# Substitutions at the interface between an antibody Fv and a DUF5615 protein

The target is a bacterial DUF5615 domain-containing protein: MKFLLDAQLPKKLSLFLNYKGHDSIHTLDLPNKNKSKDSELNSLSIKEQRVLVSKDMDFVESILVSSKPYKLLYINTGNINNSQLEELFVNNLENIIVFFKDNRFVELTSENIILHG

The starting binder is an antibody Fv: VH: QVQLQQSGPRLVRPSQTLSLTCAISGDSVSSSSGVWSWIRQSPSRGLEWLGRTYYRTVWLNDYAVSVKSRITVNPDTSRNQFTLQLNSVTPEDTALYYCARALQVGDMVLLSVLAYWGQGTLVTVSS VL: QSALTQPASVSGSPGQSITISCTGTSSQDRFGVGVNWYQQHPDKAPKVLLYEDSKRASGVSSRFSGSKSGNTASLTISGLQAEDQADYHCSSVDDYIRIVFGGGTKLTVL

Predicted structure:
Amino acid sequence: MKFLLDAQLPKKLSLFLNYKGHDSIHTLDLPNKNKSKDSELNSLSIKEQRVLVSKDMDFVESILVSSKPYKLLYINTGNINNSQLEELFVNNLENIIVFFKDNRFVELTSENIILHG
Amino acid sequence: QVQLQQSGPRLVRPSQTLSLTCAISGDSVSSSSGVWSWIRQSPSRGLEWLGRTYYRTVWLNDYAVSVKSRITVNPDTSRNQFTLQLNSVTPEDTALYYCARALQVGDMVLLSVLAYWGQGTLVTVSS
Amino acid sequence: QSALTQPASVSGSPGQSITISCTGTSSQDRFGVGVNWYQQHPDKAPKVLLYEDSKRASGVSSRFSGSKSGNTASLTISGLQAEDQADYHCSSVDDYIRIVFGGGTKLTVL
Repeated sequence: MKFLLDAQLPKKLSLFLNYKGHDSIHTLDLPNKNKSKDSELNSLSIKEQRVLVSKDMDFVESILVSSKPYKLLYINTGNINNSQLEELFVNNLENIIVFFKDNRFVELTSENIILHG
Repeated sequence: QVQLQQSGPRLVRPSQTLSLTCAISGDSVSSSSGVWSWIRQSPSRGLEWLGRTYYRTVWLNDYAVSVKSRITVNPDTSRNQFTLQLNSVTPEDTALYYCARALQVGDMVLLSVLAYWGQGTLVTVSS
Repeated sequence: QSALTQPASVSGSPGQSITISCTGTSSQDRFGVGVNWYQQHPDKAPKVLLYEDSKRASGVSSRFSGSKSGNTASLTISGLQAEDQADYHCSSVDDYIRIVFGGGTKLTVL
């Protein structure tokens, strides 16, 4: 599966996805780095069929209203540190992959995985 | 079968740049399953991973902290190879240098596991 | 930051079992990387034996087995043979999946 991680997420998470055999890039690896616009991330997600991973509510609004990005994993975990987020993601990755077979928008919280369709 | 063939000078003077080449056969340097590393070995430090390059829409690089300020690993898609450049060498950079490709198991590429190795190039840094 | 400690040497007789330790591994590896083991004969490149603590690389004899307990990984060679005489290296990763090697262990078969 192909992923695009928003700049606010740990770069280590993108490295983990590549380690597990996925194709992942982080926004900091792009030419504009953390100054990449939401429209640029949405376009890259669609063009390359990458699941966009983000904490940003603007992408939730975008997928619901404009059907961009290609697919969205919304991270809504509250105030947890990077190590806790990484562990949560590791523990749920296999289920998240399965859920993206039939869904375009999936949400990860500290306690649940929520399927939005 | 993936095979890696190294080339480059075996003697480099202090303060100069060490440059080595690793030619790839049986795979493409830009393959989405390819992860290409440089490693060195010396009696005093043992095995030391130096860095890697791999392609995911853009070229990605990771470097060991000990050499991050001096190292560049570059792909060359036209010649199907990748290179090591290590700037400002000292005699402590004298080592046996290897290139390597990560292990692939099915569709998974294990970045931490080095499965295919070049033959090694002993580089001496001396006046 | 991760320093991997191996004994400098171990020895054994043909037919015996020996174990090589690698200490300094994380017992809570959040990435599931584990410990990898390499065999290196003189004047040759390392060859991967085991990855993810205990998985054998293709073509590796079942005489080679691995385990991990706490911060220590172990490579066990059963039915020791003369051709097992080599250097053995463990490796793992740091927090950025950068590869770290242990100091190596020279196995002598007497």

The site comprises the target helix bearing Lys12 to Lys20, the following stretch through Asp29, and residues near Glu48 and Glu86. Binder residues carry H: for the heavy chain or L: for the light chain, and target residues have no prefix. Numbering is sequential along each chain and follows no antibody scheme. All structures and outcomes here are computed, not measured.

## 1. Serine in place of H:Arg56

In CDR-H2, H:Arg56 hydrogen-bonds to Asn18 and lies against Asp23. Following substitution with serine, the complex is predicted to be less stable, and the starting design is retained. The variant cannot be placed reliably, but serine is probably too short to reach these partners.

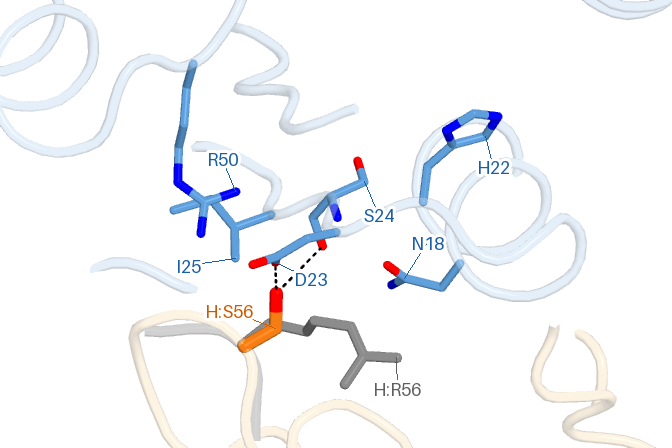
Serine (orange) in place of H:Arg56 (gray), with target residues including Asn18, Asp23 and Ile25 in blue. Each close-up shows one of several predicted models, with close polar atoms joined by dashes; only those that persist from model to model count as bonds in the text.

## 2. Lysine in place of L:Arg30

L:Arg30, in CDR-L1, forms a salt bridge with Glu86 close to the like charge of Lys12. Our model suggests that lysine here has little effect on recognition, so arginine stays. Lysine adds packing and a hydrogen bond with Ser83, but preserves both the attraction and the repulsion, which may explain the similar result.

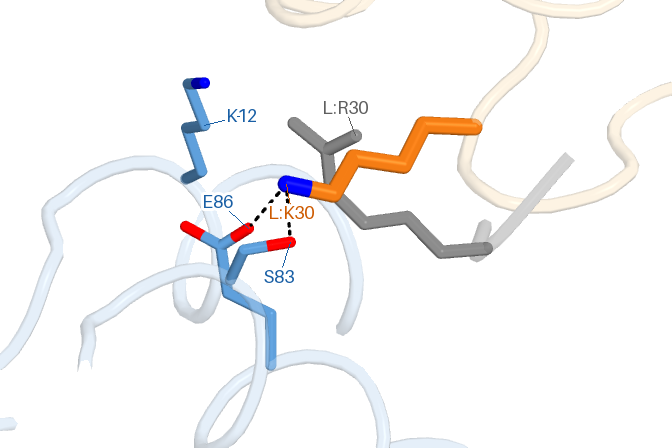
Lysine in place of L:Arg30, with target Lys12, Ser83 and Glu86.

## 3. Histidine in place of H:Leu111

H:Leu111, in CDR-H3, rests against Asn18 and Tyr19. Predicted engagement by the histidine variant persists essentially unchanged, and leucine is kept. Histidine touches the same pair, which apparently suffices, although H:Met108 loses contact with Gly21 and L:Val33 loses its backbone hydrogen bond to Tyr19.

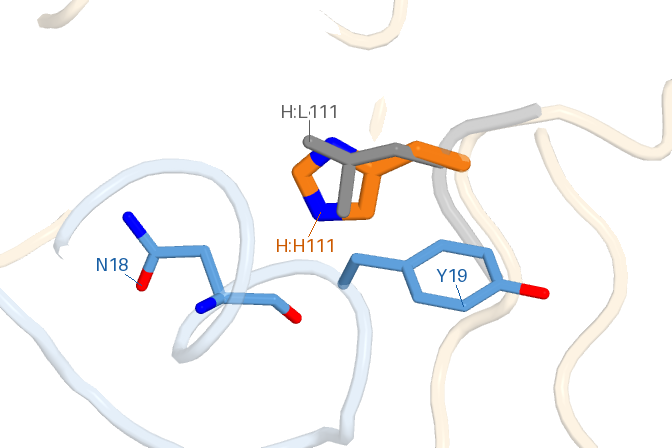
Histidine in place of H:Leu111, with target Asn18 and Tyr19.

## 4. Arginine in place of H:Leu111

This design replaces the same leucine, beside Asn18 and Tyr19, with arginine. Following the substitution, the modelled complex is less stable, and leucine again stays. No dependable binding geometry emerges; a long, charged side chain may be hard to accommodate against this end of the helix.

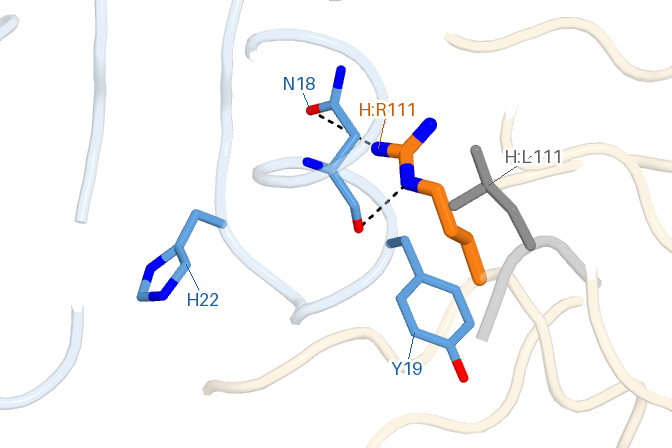
Arginine in place of H:Leu111, with target Asn18, Tyr19 and His22.

## 5. Glutamate in place of H:Leu110

The neighbouring H:Leu110 only grazes Tyr19. Our model suggests that glutamate here hinders recognition, and it is not carried forward. The variant's contacts are uncertain, though the cost may lie in drawing a carboxylate away from water or in disturbing CDR-H3.

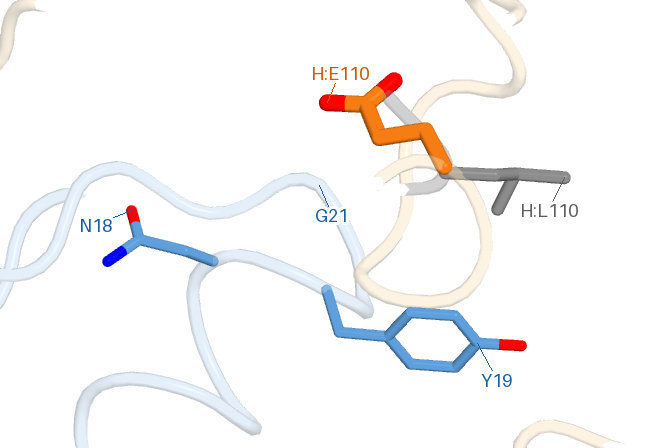
Glutamate in place of H:Leu110, overlaid on the earlier design's pose, with target Asn18, Tyr19 and Gly21.

## 6. Arginine in place of H:Ser112

H:Ser112, also in CDR-H3, makes marginal contact with Tyr19. Predicted engagement by the arginine variant wanes, leaving the start as the best design so far. The model settles on no trustworthy arrangement, but arginine plausibly crowds a space suited to a small residue.

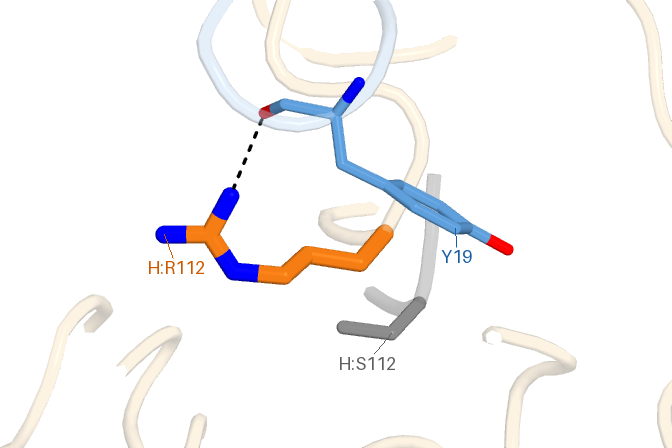
Arginine in place of H:Ser112, with target Tyr19.

## 7. Aspartate in place of L:Tyr96

In CDR-L3, L:Tyr96 leans against Lys12. Following substitution with aspartate, the complex is predicted to be more stable, and this becomes the best design so far.

Aspartate forms a salt bridge with Lys12, which also gains packing from L:Phe31 and a backbone hydrogen bond from L:Asp95. Tyr19 gains contact with L:Val93 but loses its backbone hydrogen bond with L:Val33. Charge pairing with the lysine is a likely benefit, although the surrounding adjustments may matter as much.

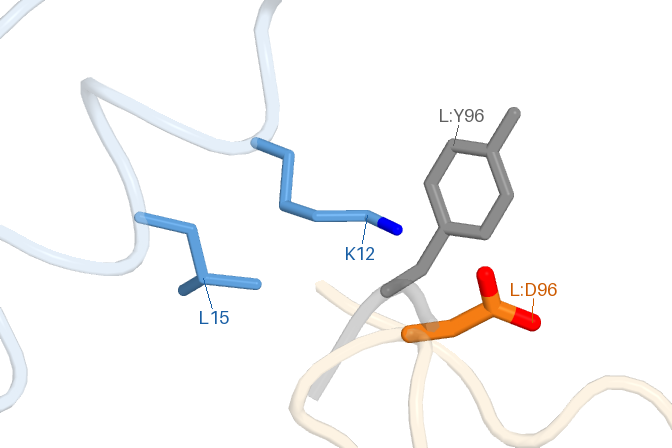
Aspartate in place of L:Tyr96, with target Lys12 and Leu15.

## 8. Proline in place of H:Leu111

With L:Asp96 carried forward, proline replaces the leucine that contacts Asn18 and Tyr19. Our model suggests that recognition is scarcely affected, and leucine is retained. Proline maintains both contacts, as histidine does, so the position seems to accept quite different shapes when they are largely uncharged.

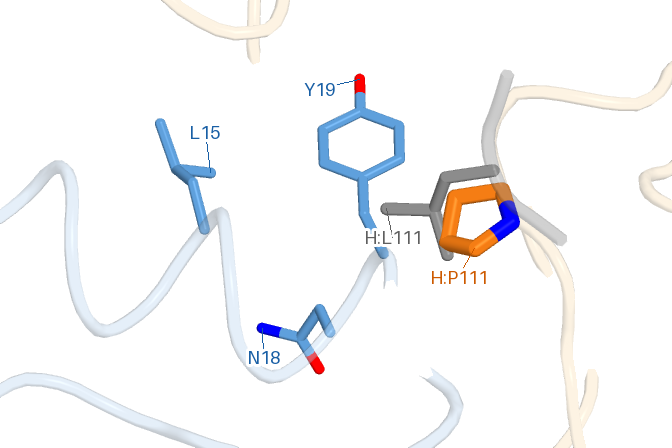
Proline in place of H:Leu111, with target Leu15, Asn18 and Tyr19.

## 9. Histidine in place of L:Arg98

L:Arg98, in CDR-L3, brushes Leu15 and Tyr19. Computed engagement by the histidine variant remains about the same, and the substitution is set aside. Histidine makes no consistent contact with the target, suggesting that arginine's faint contacts contribute little.

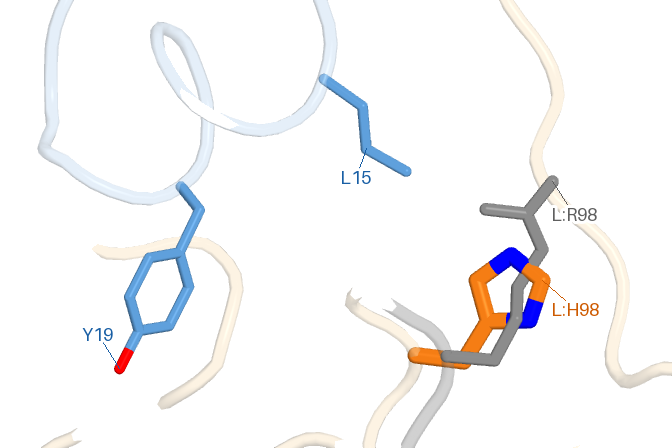
Histidine in place of L:Arg98, with target Leu15 and Tyr19.

## 10. Methionine in place of L:Arg98

Here methionine replaces the same arginine at the fringe of Leu15 and Tyr19. Following this substitution, the modelled complex is more stable, and L:Met98 joins L:Asp96 in the best design so far.

Methionine only skims Leu15, so direct contacts do not explain the gain. A flexible, nonpolar chain may suit this hydrophobic margin. Removing the charge seems insufficient on its own, since histidine brings no benefit.

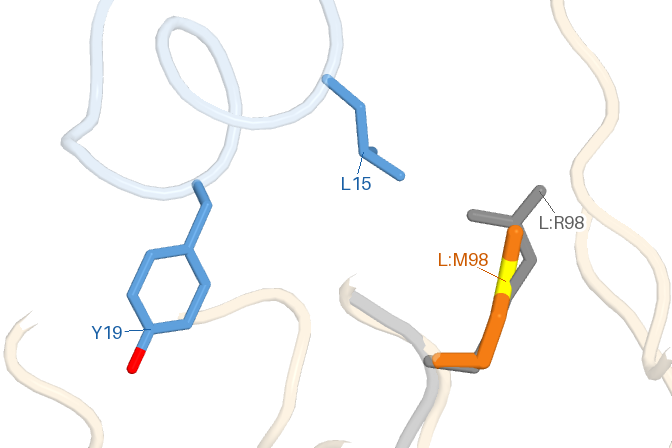
Methionine in place of L:Arg98, with target Leu15 and Tyr19.

## 11. Glutamate in place of L:Asp96

L:Asp96 pairs with Lys12, and glutamate lengthens it by one methylene group. Our model suggests that this does not appreciably affect recognition, so aspartate stays. The salt bridge persists, implying that charge matters more here than exact reach.

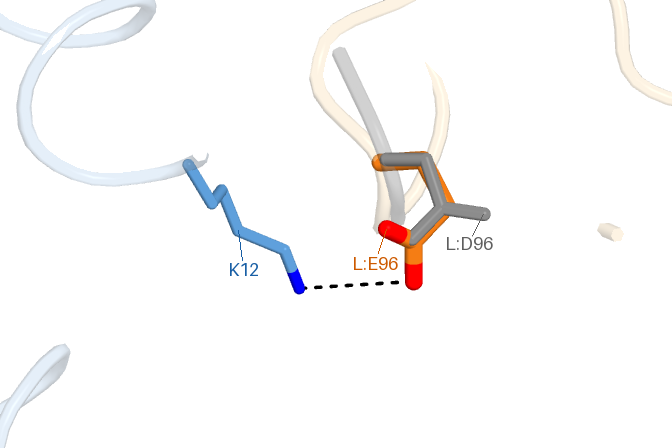
Glutamate in place of L:Asp96, with target Lys12.

## 12. Phenylalanine in place of L:Ile97

In the best design so far, L:Ile97 of CDR-L3 sits against Lys12, Leu15, Phe16 and Tyr19. Predicted engagement by the phenylalanine variant intensifies, and the substitution is carried forward.

The ring meets the same residues and probably fills this largely hydrophobic helix face more completely. Elsewhere, H:Thr57 gains packing with Leu44, L:Arg30 with Glu87, and L:Phe31 with Glu86. The improvement comes despite the loss of a hydrogen bond from L:Arg30 to Ser83 and of the salt bridge between L:Asp96 and Lys12.

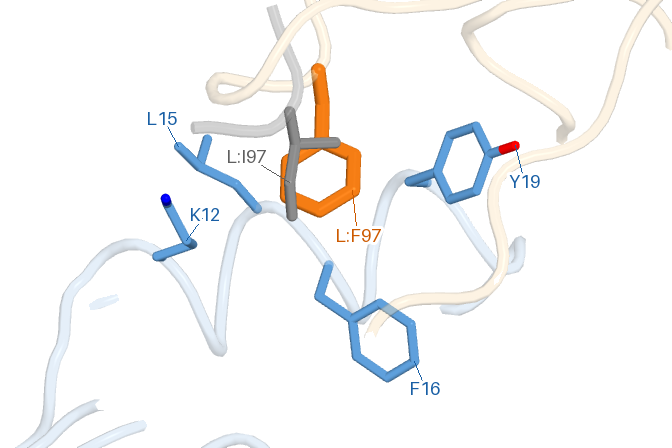
Phenylalanine in place of L:Ile97, with target Lys12, Leu15, Phe16 and Tyr19.

## 13. Isoleucine in place of H:Val58

H:Val58, in CDR-H2, touches Asp29 in a target loop. Following substitution with isoleucine, the complex is predicted to be about equally stable, and valine remains. Isoleucine keeps that contact while H:Thr57 loses Leu44, so the extra carbon appears to add nothing useful.

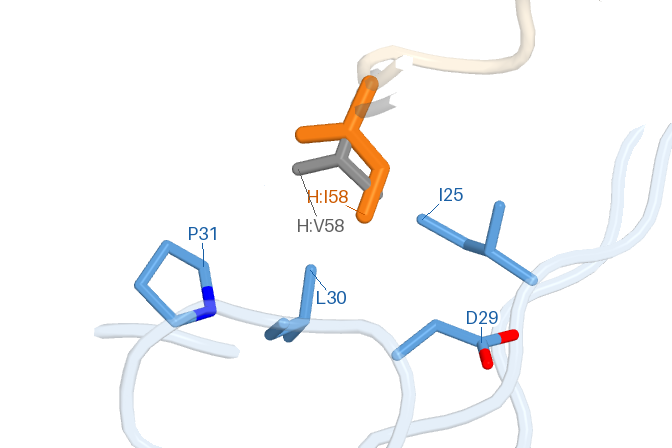
Isoleucine in place of H:Val58, with target Ile25, Asp29, Leu30 and Pro31.

## 14. Histidine in place of L:Gly34

L:Gly34, in CDR-L1, makes a backbone hydrogen bond to Tyr19. Our model suggests that histidine here enhances recognition, and it is adopted. The same bond remains and no new contact appears, leaving the gain unexplained by contacts. One possibility is that replacing glycine restricts the loop in a useful conformation.

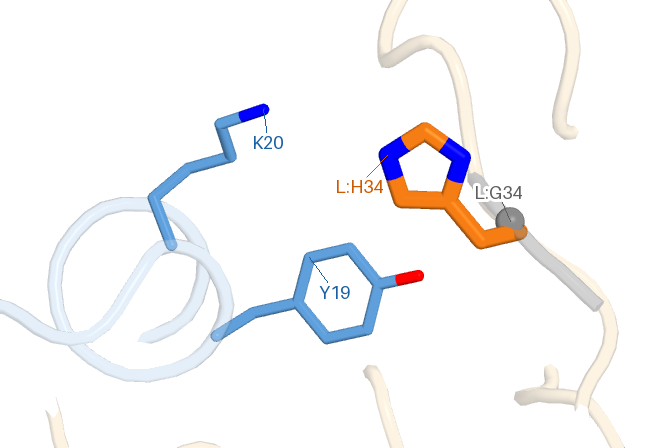
Histidine in place of L:Gly34, with target Tyr19 and Lys20.

## The resulting design and the target's preferences

The best design overall combines L:His34, L:Asp96, L:Phe97 and L:Met98 with the unchanged heavy chain, and in the predictions it ranks far above the start. Its interface is modelled with confidence.

Its sequence is: VH: QVQLQQSGPRLVRPSQTLSLTCAISGDSVSSSSGVWSWIRQSPSRGLEWLGRTYYRTVWLNDYAVSVKSRITVNPDTSRNQFTLQLNSVTPEDTALYYCARALQVGDMVLLSVLAYWGQGTLVTVSS VL: QSALTQPASVSGSPGQSITISCTGTSSQDRFGVHVNWYQQHPDKAPKVLLYEDSKRASGVSSRFSGSKSGNTASLTISGLQAEDQADYHCSSVDDDFMIVFGGGTKLTVL

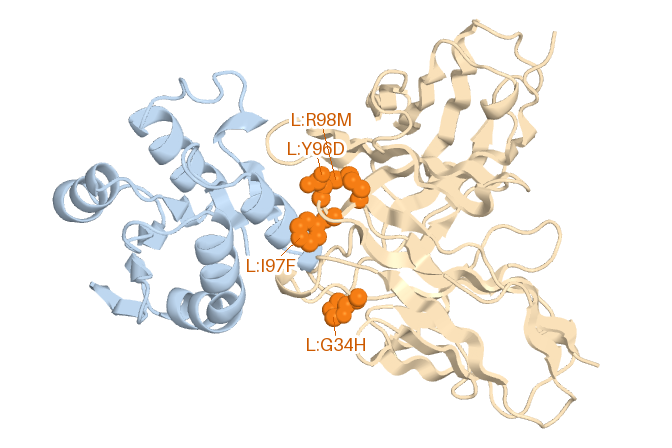
The whole final complex, with the target in pale blue, the binder in pale orange and side chains that differ from the start as orange spheres.

The predictions favor nonpolar coverage of the helix face formed by Lys12, Leu15, Phe16 and Tyr19. The aromatic L:Phe97 spans it, while L:Phe31 links Lys12 and Phe16 with Glu86 and Val90. Tyr19 is further enclosed by L:Val33, L:Val93 and H:Ser112, and has a backbone hydrogen bond with L:His34. At the margins, the model prefers an acidic residue at L:96, methionine at L:98 and histidine over glycine at L:34, although none of these side chains has a firm target contact in the final complex. Either arginine or lysine at L:30 can pair with Glu86.

On the heavy chain, H:Arg56 forms a salt bridge with Asp23, H:Thr57 hydrogen-bonds to Glu48 and Arg50, and the aliphatic H:Val58 and H:Leu60 meet Asp29, while H:Val109 pairs backbone to backbone with Gly21. The predictions favor keeping the long, basic side chain at H:56 and leaving CDR-H3 uncharged beside Asn18 and Tyr19, avoiding glutamate at H:110 and arginine at H:111 or H:112.